A nanobody against a phosphatidylethanolamine-binding protein from Oxyuridae

An arginine, set in a loop between a phenylalanine and a glycine, marked the binding site on the target, a phosphatidylethanolamine-binding protein from Oxyuridae. The binder was a nanobody of 115 residues. All structures and outcomes described here were predicted by computation, and none was checked by experiment.

Target sequence: MSVAASFEIHRITPEIVPIAPIKLLTVTFDNNVQVFRGNLLSPAVVKNKPTVTWDIDYDSYYTLIMIDPDVPSKANPEFRETLHWLVINIPIDEVSKGDLIADFLPSNPSPKTGLHRYVFLLYKQKRKLSNIQPISFEERKCWHAARFAGQNGLGNPIAGNFYQVLL

Starting binder: QVQLQESGGGLVQAGGSLRLSCAVSGITVSSYQMYWYRQAPGKQRELVAIISRNGLIYYADSAKGRFTISRDNTKNTVYLQMDNLKPEDTAVYYCNALDPADEYWGQGTQVTVSS

Predicted starting complex, target first:
Amino acid sequence: MSVAASFEIHRITPEIVPIAPIKLLTVTFDNNVQVFRGNLLSPAVVKNKPTVTWDIDYDSYYTLIMIDPDVPSKANPEFRETLHWLVINIPIDEVSKGDLIADFLPSNPSPKTGLHRYVFLLYKQKRKLSNIQPISFEERKCWHAARFAGQNGLGNPIAGNFYQVLL
Amino acid sequence: QVQLQESGGGLVQAGGSLRLSCAVSGITVSSYQMYWYRQAPGKQRELVAIISRNGLIYYADSAKGRFTISRDNTKNTVYLQMDNLKPEDTAVYYCNALDPADEYWGQGTQVTVSS
Repeated sequence: MSVAASFEIHRITPEIVPIAPIKLLTVTFDNNVQVFRGNLLSPAVVKNKPTVTWDIDYDSYYTLIMIDPDVPSKANPEFRETLHWLVINIPIDEVSKGDLIADFLPSNPSPKTGLHRYVFLLYKQKRKLSNIQPISFEERKCWHAARFAGQNGLGNPIAGNFYQVLL
Repeated sequence: QVQLQESGGGLVQAGGSLRLSCAVSGITVSSYQMYWYRQAPGKQRELVAIISRNGLIYYADSAKGRFTISRDNTKNTVYLQMDNLKPEDTAVYYCNALDPADEYWGQGTQVTVSS
């Protein structure tokens, strides 16, 4: 099954991400734990920043976004979305060389809020982005990946993945 | 050849019980994240339950307290015990096996709950 079909079955598309990515984004946490289209992981497994890679075009910059749309919960997502990671102007697939707008925020859902989806989205930029300031912790709430992409001309995500955590 | 074969569906009155089975060949169920999904006529397929490779379990809100997912590694089979069934549980139920490289689906089993 394609990553796009997985986004649809898990209702990430069209509700959160209007057009699903076609390619699978490679996301690997400590101890070689891979993310694969909605697998259920524990908070301990996903506490540290993952390694993220993808198929690149030379001479292109990329934007990586990670969100939790299920805030405070999937059943009652009143504060959708929380921004967990945002890096722009990534050369090739070297995330550490991009411009850090919001550093990786580990999964820390409140107890008894149920299942949370943690969604990674990769965009190919048309040009280098400028005048985007780092985002404070308070600004991460009620954040909208689709709005950010539209405001910056990013188009649709070209790759994506997600995992789920139950707390 | 990998095959996932669901069974145990049928017609049951509201308040009744059914046990669905997903018999698996060609792969080892304990090496895969196993899912139950369902699809009612005219609706999108929805998640019902998950059992991870390491034994983590999730139930959708519609299933909590009524459904139990389990795995029997000696029979290479995943189960969904469904108790206190309601007409809104009427759907085709699908078994799904997922790992980093591969994904497999069964053909589904019909569950019909009459009032």

Residues are numbered sequentially along each chain, without an antibody numbering scheme. That arginine was target R37, in a loop stretch running from F36 to S42. In the starting model, the binder's CDR3 met F36 and R37, and its CDR1 formed hydrogen bonds to the backbone of G38 and L40. CDR2 reached F36, L40, L41, L115 and L166, while framework residues lay against target M1, I9 and H10. Each round made one swap in the running best, initially the starting binder.

Round 1. The E103->D variant, altered in CDR3, was predicted to bind more strongly than the starting binder and became the running best. Both glutamate and aspartate rested against target M1. The swap kept the charge and removed a methylene group, so a shorter acid may have fitted better by the target's N-terminus, although the contacts did not show why.

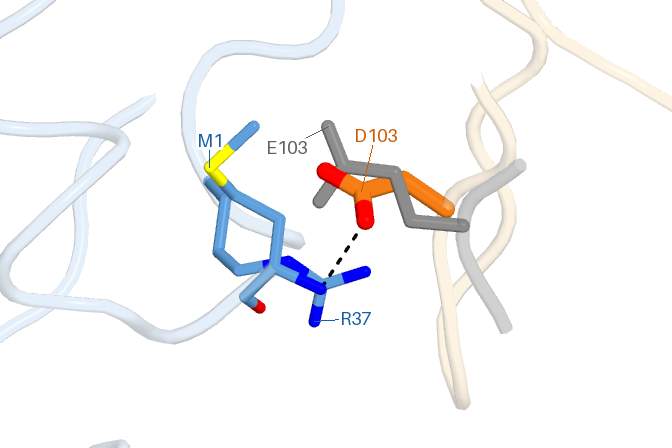
E103->D is shown with target M1 and R37, with the old side chain in gray, the new one in orange and target residues in blue. In every panel, a dashed line is a polar contact in that particular model; the description keeps to bonds found in a majority of the models.

Round 2. The D99->W swap in CDR3 seemed to hurt predicted binding severely and was discarded. D99 had formed a hydrogen bond to target R37 through its backbone, whereas the tryptophan variant could not be placed reliably on the target. A large indole probably could not be accommodated where the two loops approached so closely.

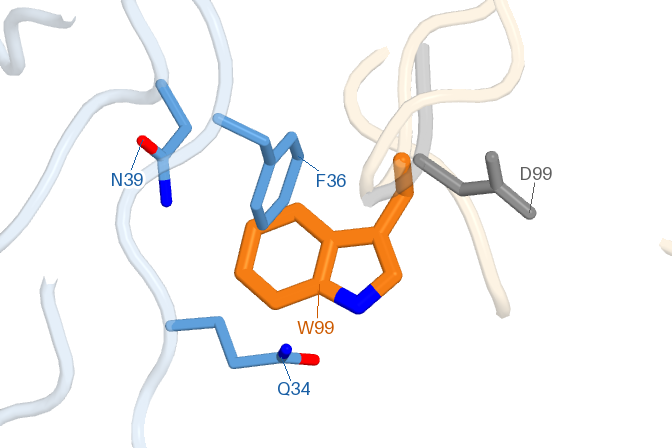
D99->W is overlaid on the earlier design's pose, with target Q34, F36 and N39.

Round 3. Swapping L98->F, also in CDR3, lowered predicted affinity sharply, and leucine was retained. It had nestled against target F36 and R37, but with phenylalanine the binding geometry became uncertain. Both side chains are hydrophobic, which pointed to the size or flat shape of the ring as the difficulty.

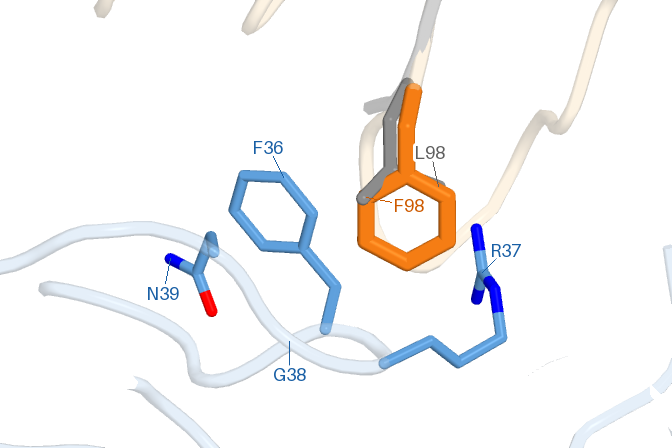
L98->F is superimposed on the earlier design's pose, with target F36, R37, G38 and N39.

Round 4. The effect of V29->F in CDR1 on predicted binding was roughly neutral, and the running best stood. Neither residue made lasting contact with the target, so the added hydrophobic surface apparently had nothing there to cover.

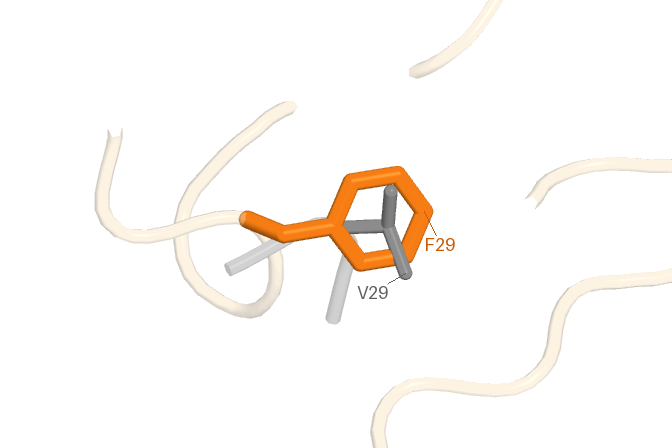
V29->F is shown alone, with no target residue near enough to be drawn.

Round 5. Variant Y58->S, in CDR2, showed a loss of predicted affinity and was set aside. The tyrosine had lain against target L115 and L166, while serine met L40 instead. Binder Q33 also lost its hydrogen bond to the L40 backbone. Serine was presumably too small and polar to replace a ring covering that pair of leucines.

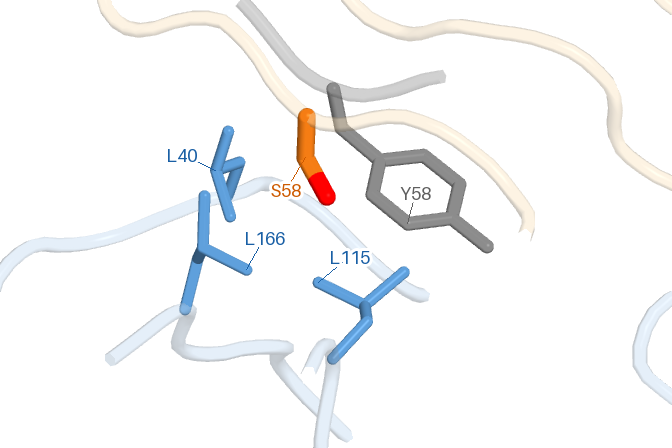
Y58->S is shown with target L40, L115 and L166.

Round 6. The I50->F variant, in CDR2, was predicted to bind far more weakly than the running best and was dropped. Isoleucine had sat against target L40, whereas the variant yielded no dependable model of the complex. The space beside L40 may have admitted a branched aliphatic group but not a rigid ring.

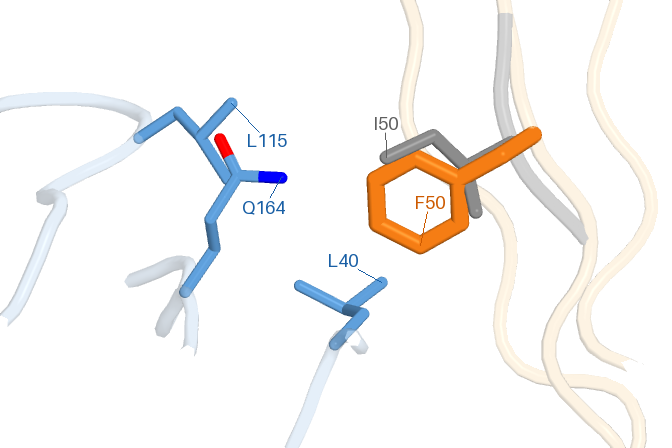
I50->F is overlaid on the earlier design's pose, with target L40, L115 and Q164.

Round 7. The N54->E swap in CDR2 seemed to help predicted binding greatly and joined D103 in the running best. Asparagine had made no consistent contact with the target, and glutamate only grazed L40. Elsewhere, binder W105 lost contact with target M1. These changes did not explain so large a gain. The added negative charge or an altered CDR2 conformation might have contributed, but no salt bridge appeared.

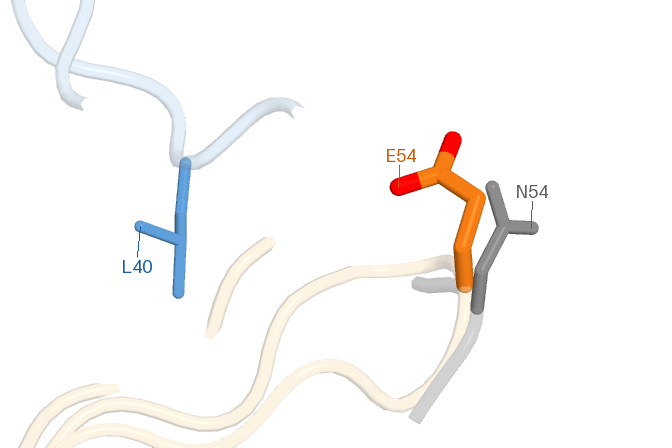
N54->E is shown with target L40.

Round 8. Swapping D99->G in CDR3 raised predicted affinity, and glycine was carried forward with E54 and D103. The backbone hydrogen bond to target R37 persisted without the side chain, although binder Y37 lost its hydrogen bond to target H10. Together with the tryptophan result, this suggested that position 99 served through its main chain, and that a small, flexible residue let it settle against the target loop.

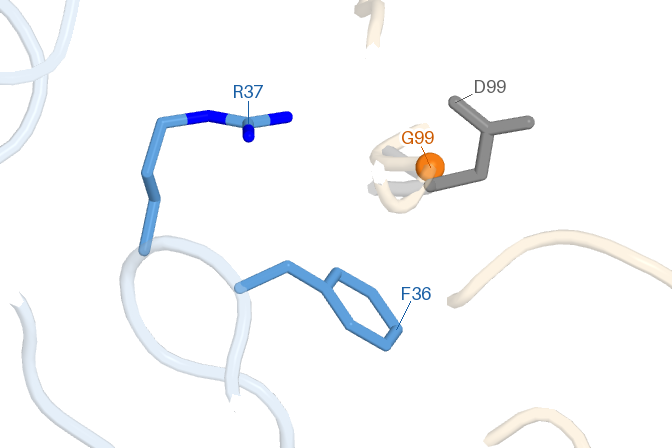
D99->G is shown with target F36 and R37.

Round 9. The effect of Y58->H in CDR2 on predicted binding was detrimental, so tyrosine stayed. Histidine kept the contact with target L115 but lost that with L166. Like serine, it was smaller and more polar than tyrosine, and both results suggested that this position needed to span the two leucines.

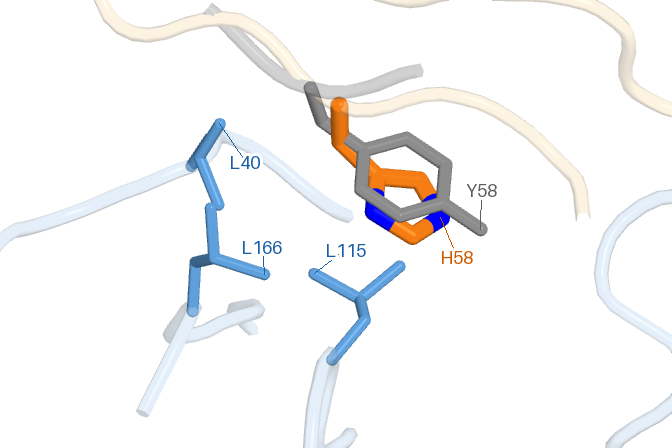
Y58->H is shown with target L40, L115 and L166.

Round 10. Variant R53->H, in CDR2, was about level with the running best in predicted affinity and was not adopted. Arginine had leaned on target F36, while histidine found no stable partner. Binder Q33 gained contact with F36, but gave up its side-chain contact with L40 and its hydrogen bond to the G38 backbone. Binder I50 closed on L40, and binder Y37 regained its bond to target H10. These gains and losses may have cancelled out.

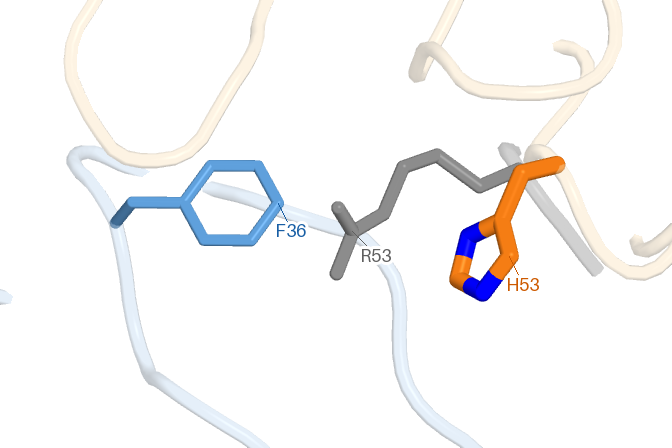
R53->H is shown with target F36.

Round 11. The L98->W variant, in CDR3, was predicted to bind far more weakly than the running best and was rejected. Tryptophan kept leucine's contacts with target F36 and R37, formed hydrogen bonds to their backbone and also reached M1 and S6. However, binder Q33 lost its side-chain contact with L40, and the backbone hydrogen bonds from binder R45 to target R11 and from binder D102 to target R37 disappeared. As with phenylalanine, a bulky ring seemed to disturb the wider interface, here outweighing its local gains.

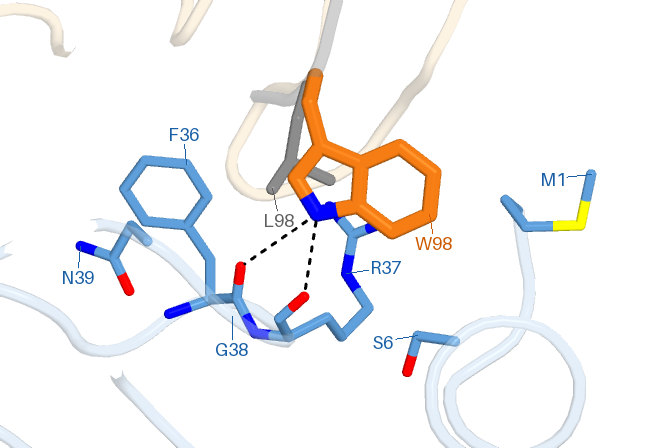
L98->W is shown with target M1, S6, F36, R37, G38 and N39.

Round 12. The A101->D swap in CDR3 seemed to do little to predicted binding, and alanine remained. Both residues only brushed target R37. An acid near an arginine can form a salt bridge, but none appeared here, perhaps because the side chain was poorly oriented for it.

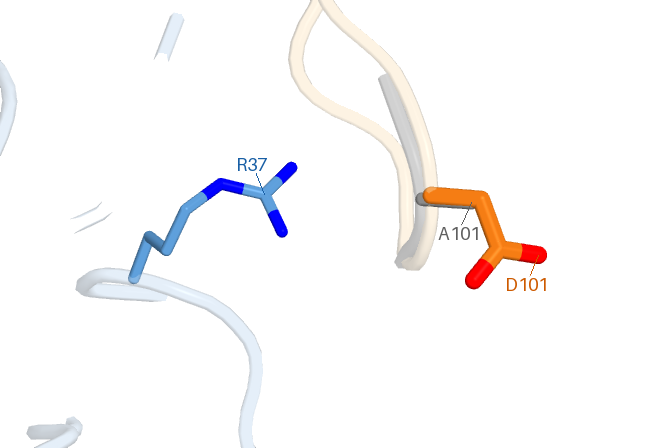
A101->D is shown with target R37.

Round 13. Swapping L56->F in CDR2 lowered predicted affinity, and the swap was not kept. Leucine had fitted against target L40, L41 and S42, of which phenylalanine retained only S42. The ring evidently matched this surface less well than a branched chain, forfeiting the hydrophobic contact with the leucines.

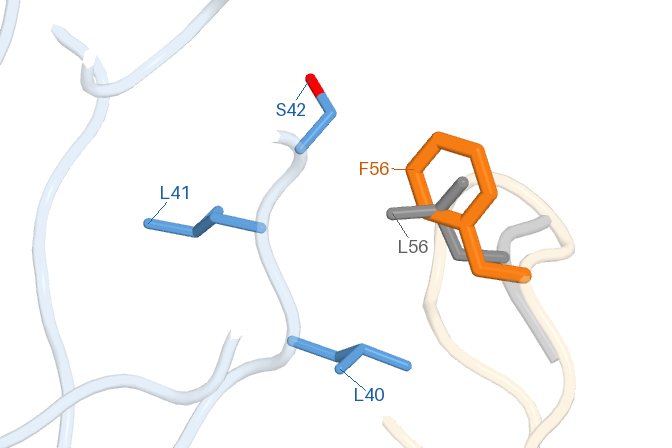
L56->F is shown with target L40, L41 and S42.

Round 14. The effect of L98->I in CDR3 on predicted binding was close to neutral, leaving the running best unchanged. Isoleucine held the contact with target F36 but lost that with R37. Since this isomer was tolerated and both aromatic residues were not, a moderate aliphatic volume beside F36 appeared to matter more than exact branching.

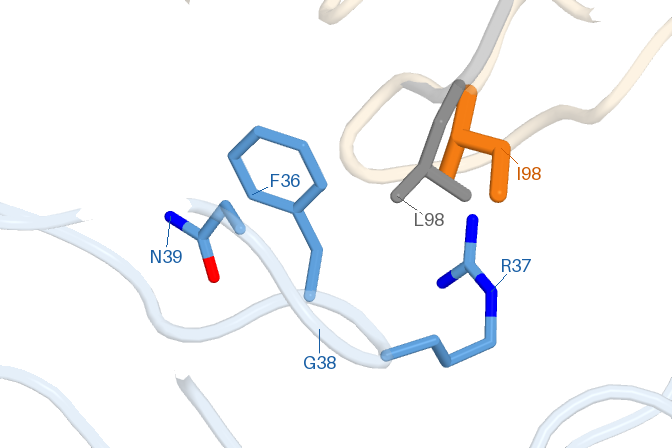
L98->I is shown with target F36, R37, G38 and N39.

Round 15. Variant I50->H, in CDR2, showed a large loss of predicted affinity and was discarded. In the running best, isoleucine only skimmed target L40 and Q164, whereas histidine pressed against L40. Binder Q33 gained F36 but lost its side-chain contact with L40 and its bond to the G38 backbone, and binder D102 lost its backbone bond to R37. Taken with the phenylalanine result, this implied that a ring here, polar or not, unsettled the neighbouring contacts.

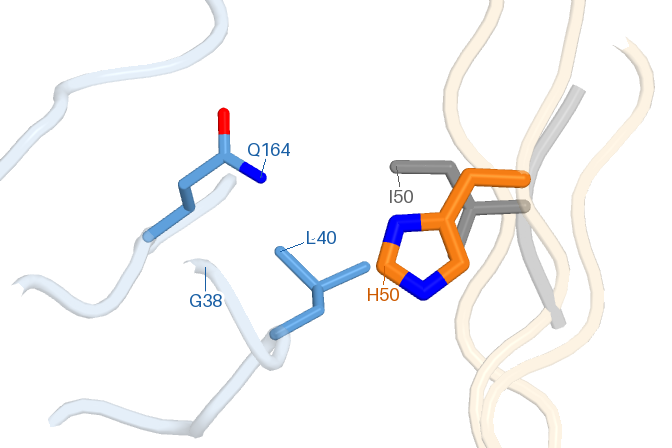
I50->H is shown with target G38, L40 and Q164.

Round 16. The S52->K variant, in CDR2, was predicted to bind far more weakly than the running best, so serine was kept. Serine had made only slight contact with target L40, and the lysine variant had no trustworthy placement on the target. A long, charged side chain probably fitted badly beside this hydrophobic residue, though size and charge were not tested separately.

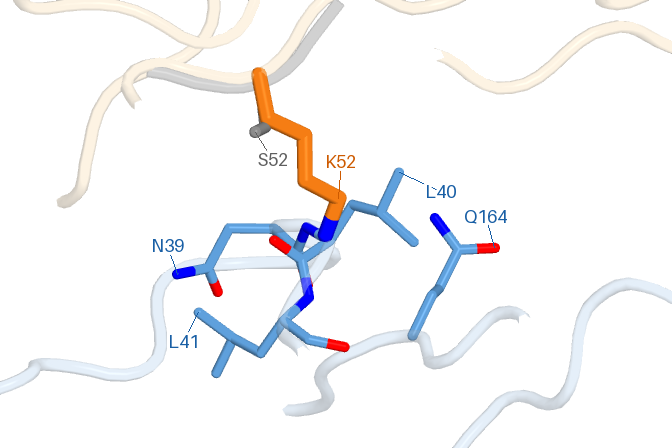
S52->K is superimposed on the earlier design's pose, with target N39, L40, L41 and Q164.

The best design overall came from round 8 and combined E103->D, N54->E and D99->G. Its predicted binding was far stronger than that of the starting binder, and its interface was modelled with confidence.

Final binder: QVQLQESGGGLVQAGGSLRLSCAVSGITVSSYQMYWYRQAPGKQRELVAIISREGLIYYADSAKGRFTISRDNTKNTVYLQMDNLKPEDTAVYYCNALGPADDYWGQGTQVTVSS

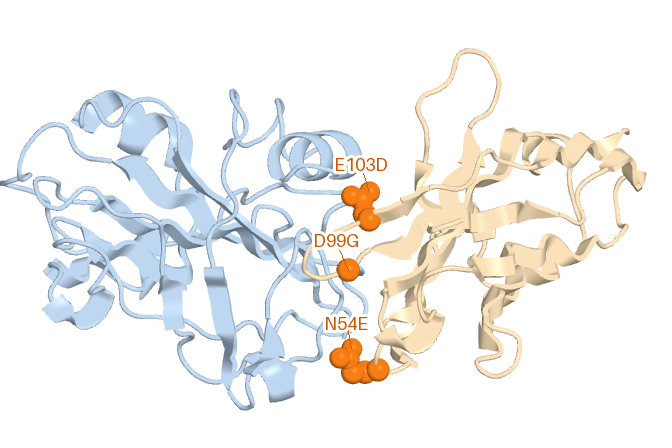
The whole final complex is shown with the target in pale blue, the binder in pale orange and the side chains that differ from the start as orange spheres.

The predictions favored a binder that followed the target's F36 to S42 loop closely. Binder G99, P100 and D102 bonded to target R37 through their backbones, while binder Q33 and Y35 bonded to the loop's own backbone. At the edge of the site, binder Y37 and W105 covered target I9, and binder Q44 and R45 bonded to target R11. Apart from G99, these residues were never varied.

Among the binder positions tested, the models preferred leucine or isoleucine at 98 against target F36, leucine at 56 against L40 and L41, and tyrosine at 58 across L115 and L166. They also favored isoleucine at 50, serine at 52, glycine at 99, aspartate at 103 beside target M1 and, for unclear reasons, glutamate at 54. The swaps at 29, 53 and 101 made little difference. The predictions argued against rings at 50, 56, 98 and 99, lysine at 52, and smaller polar residues at 58.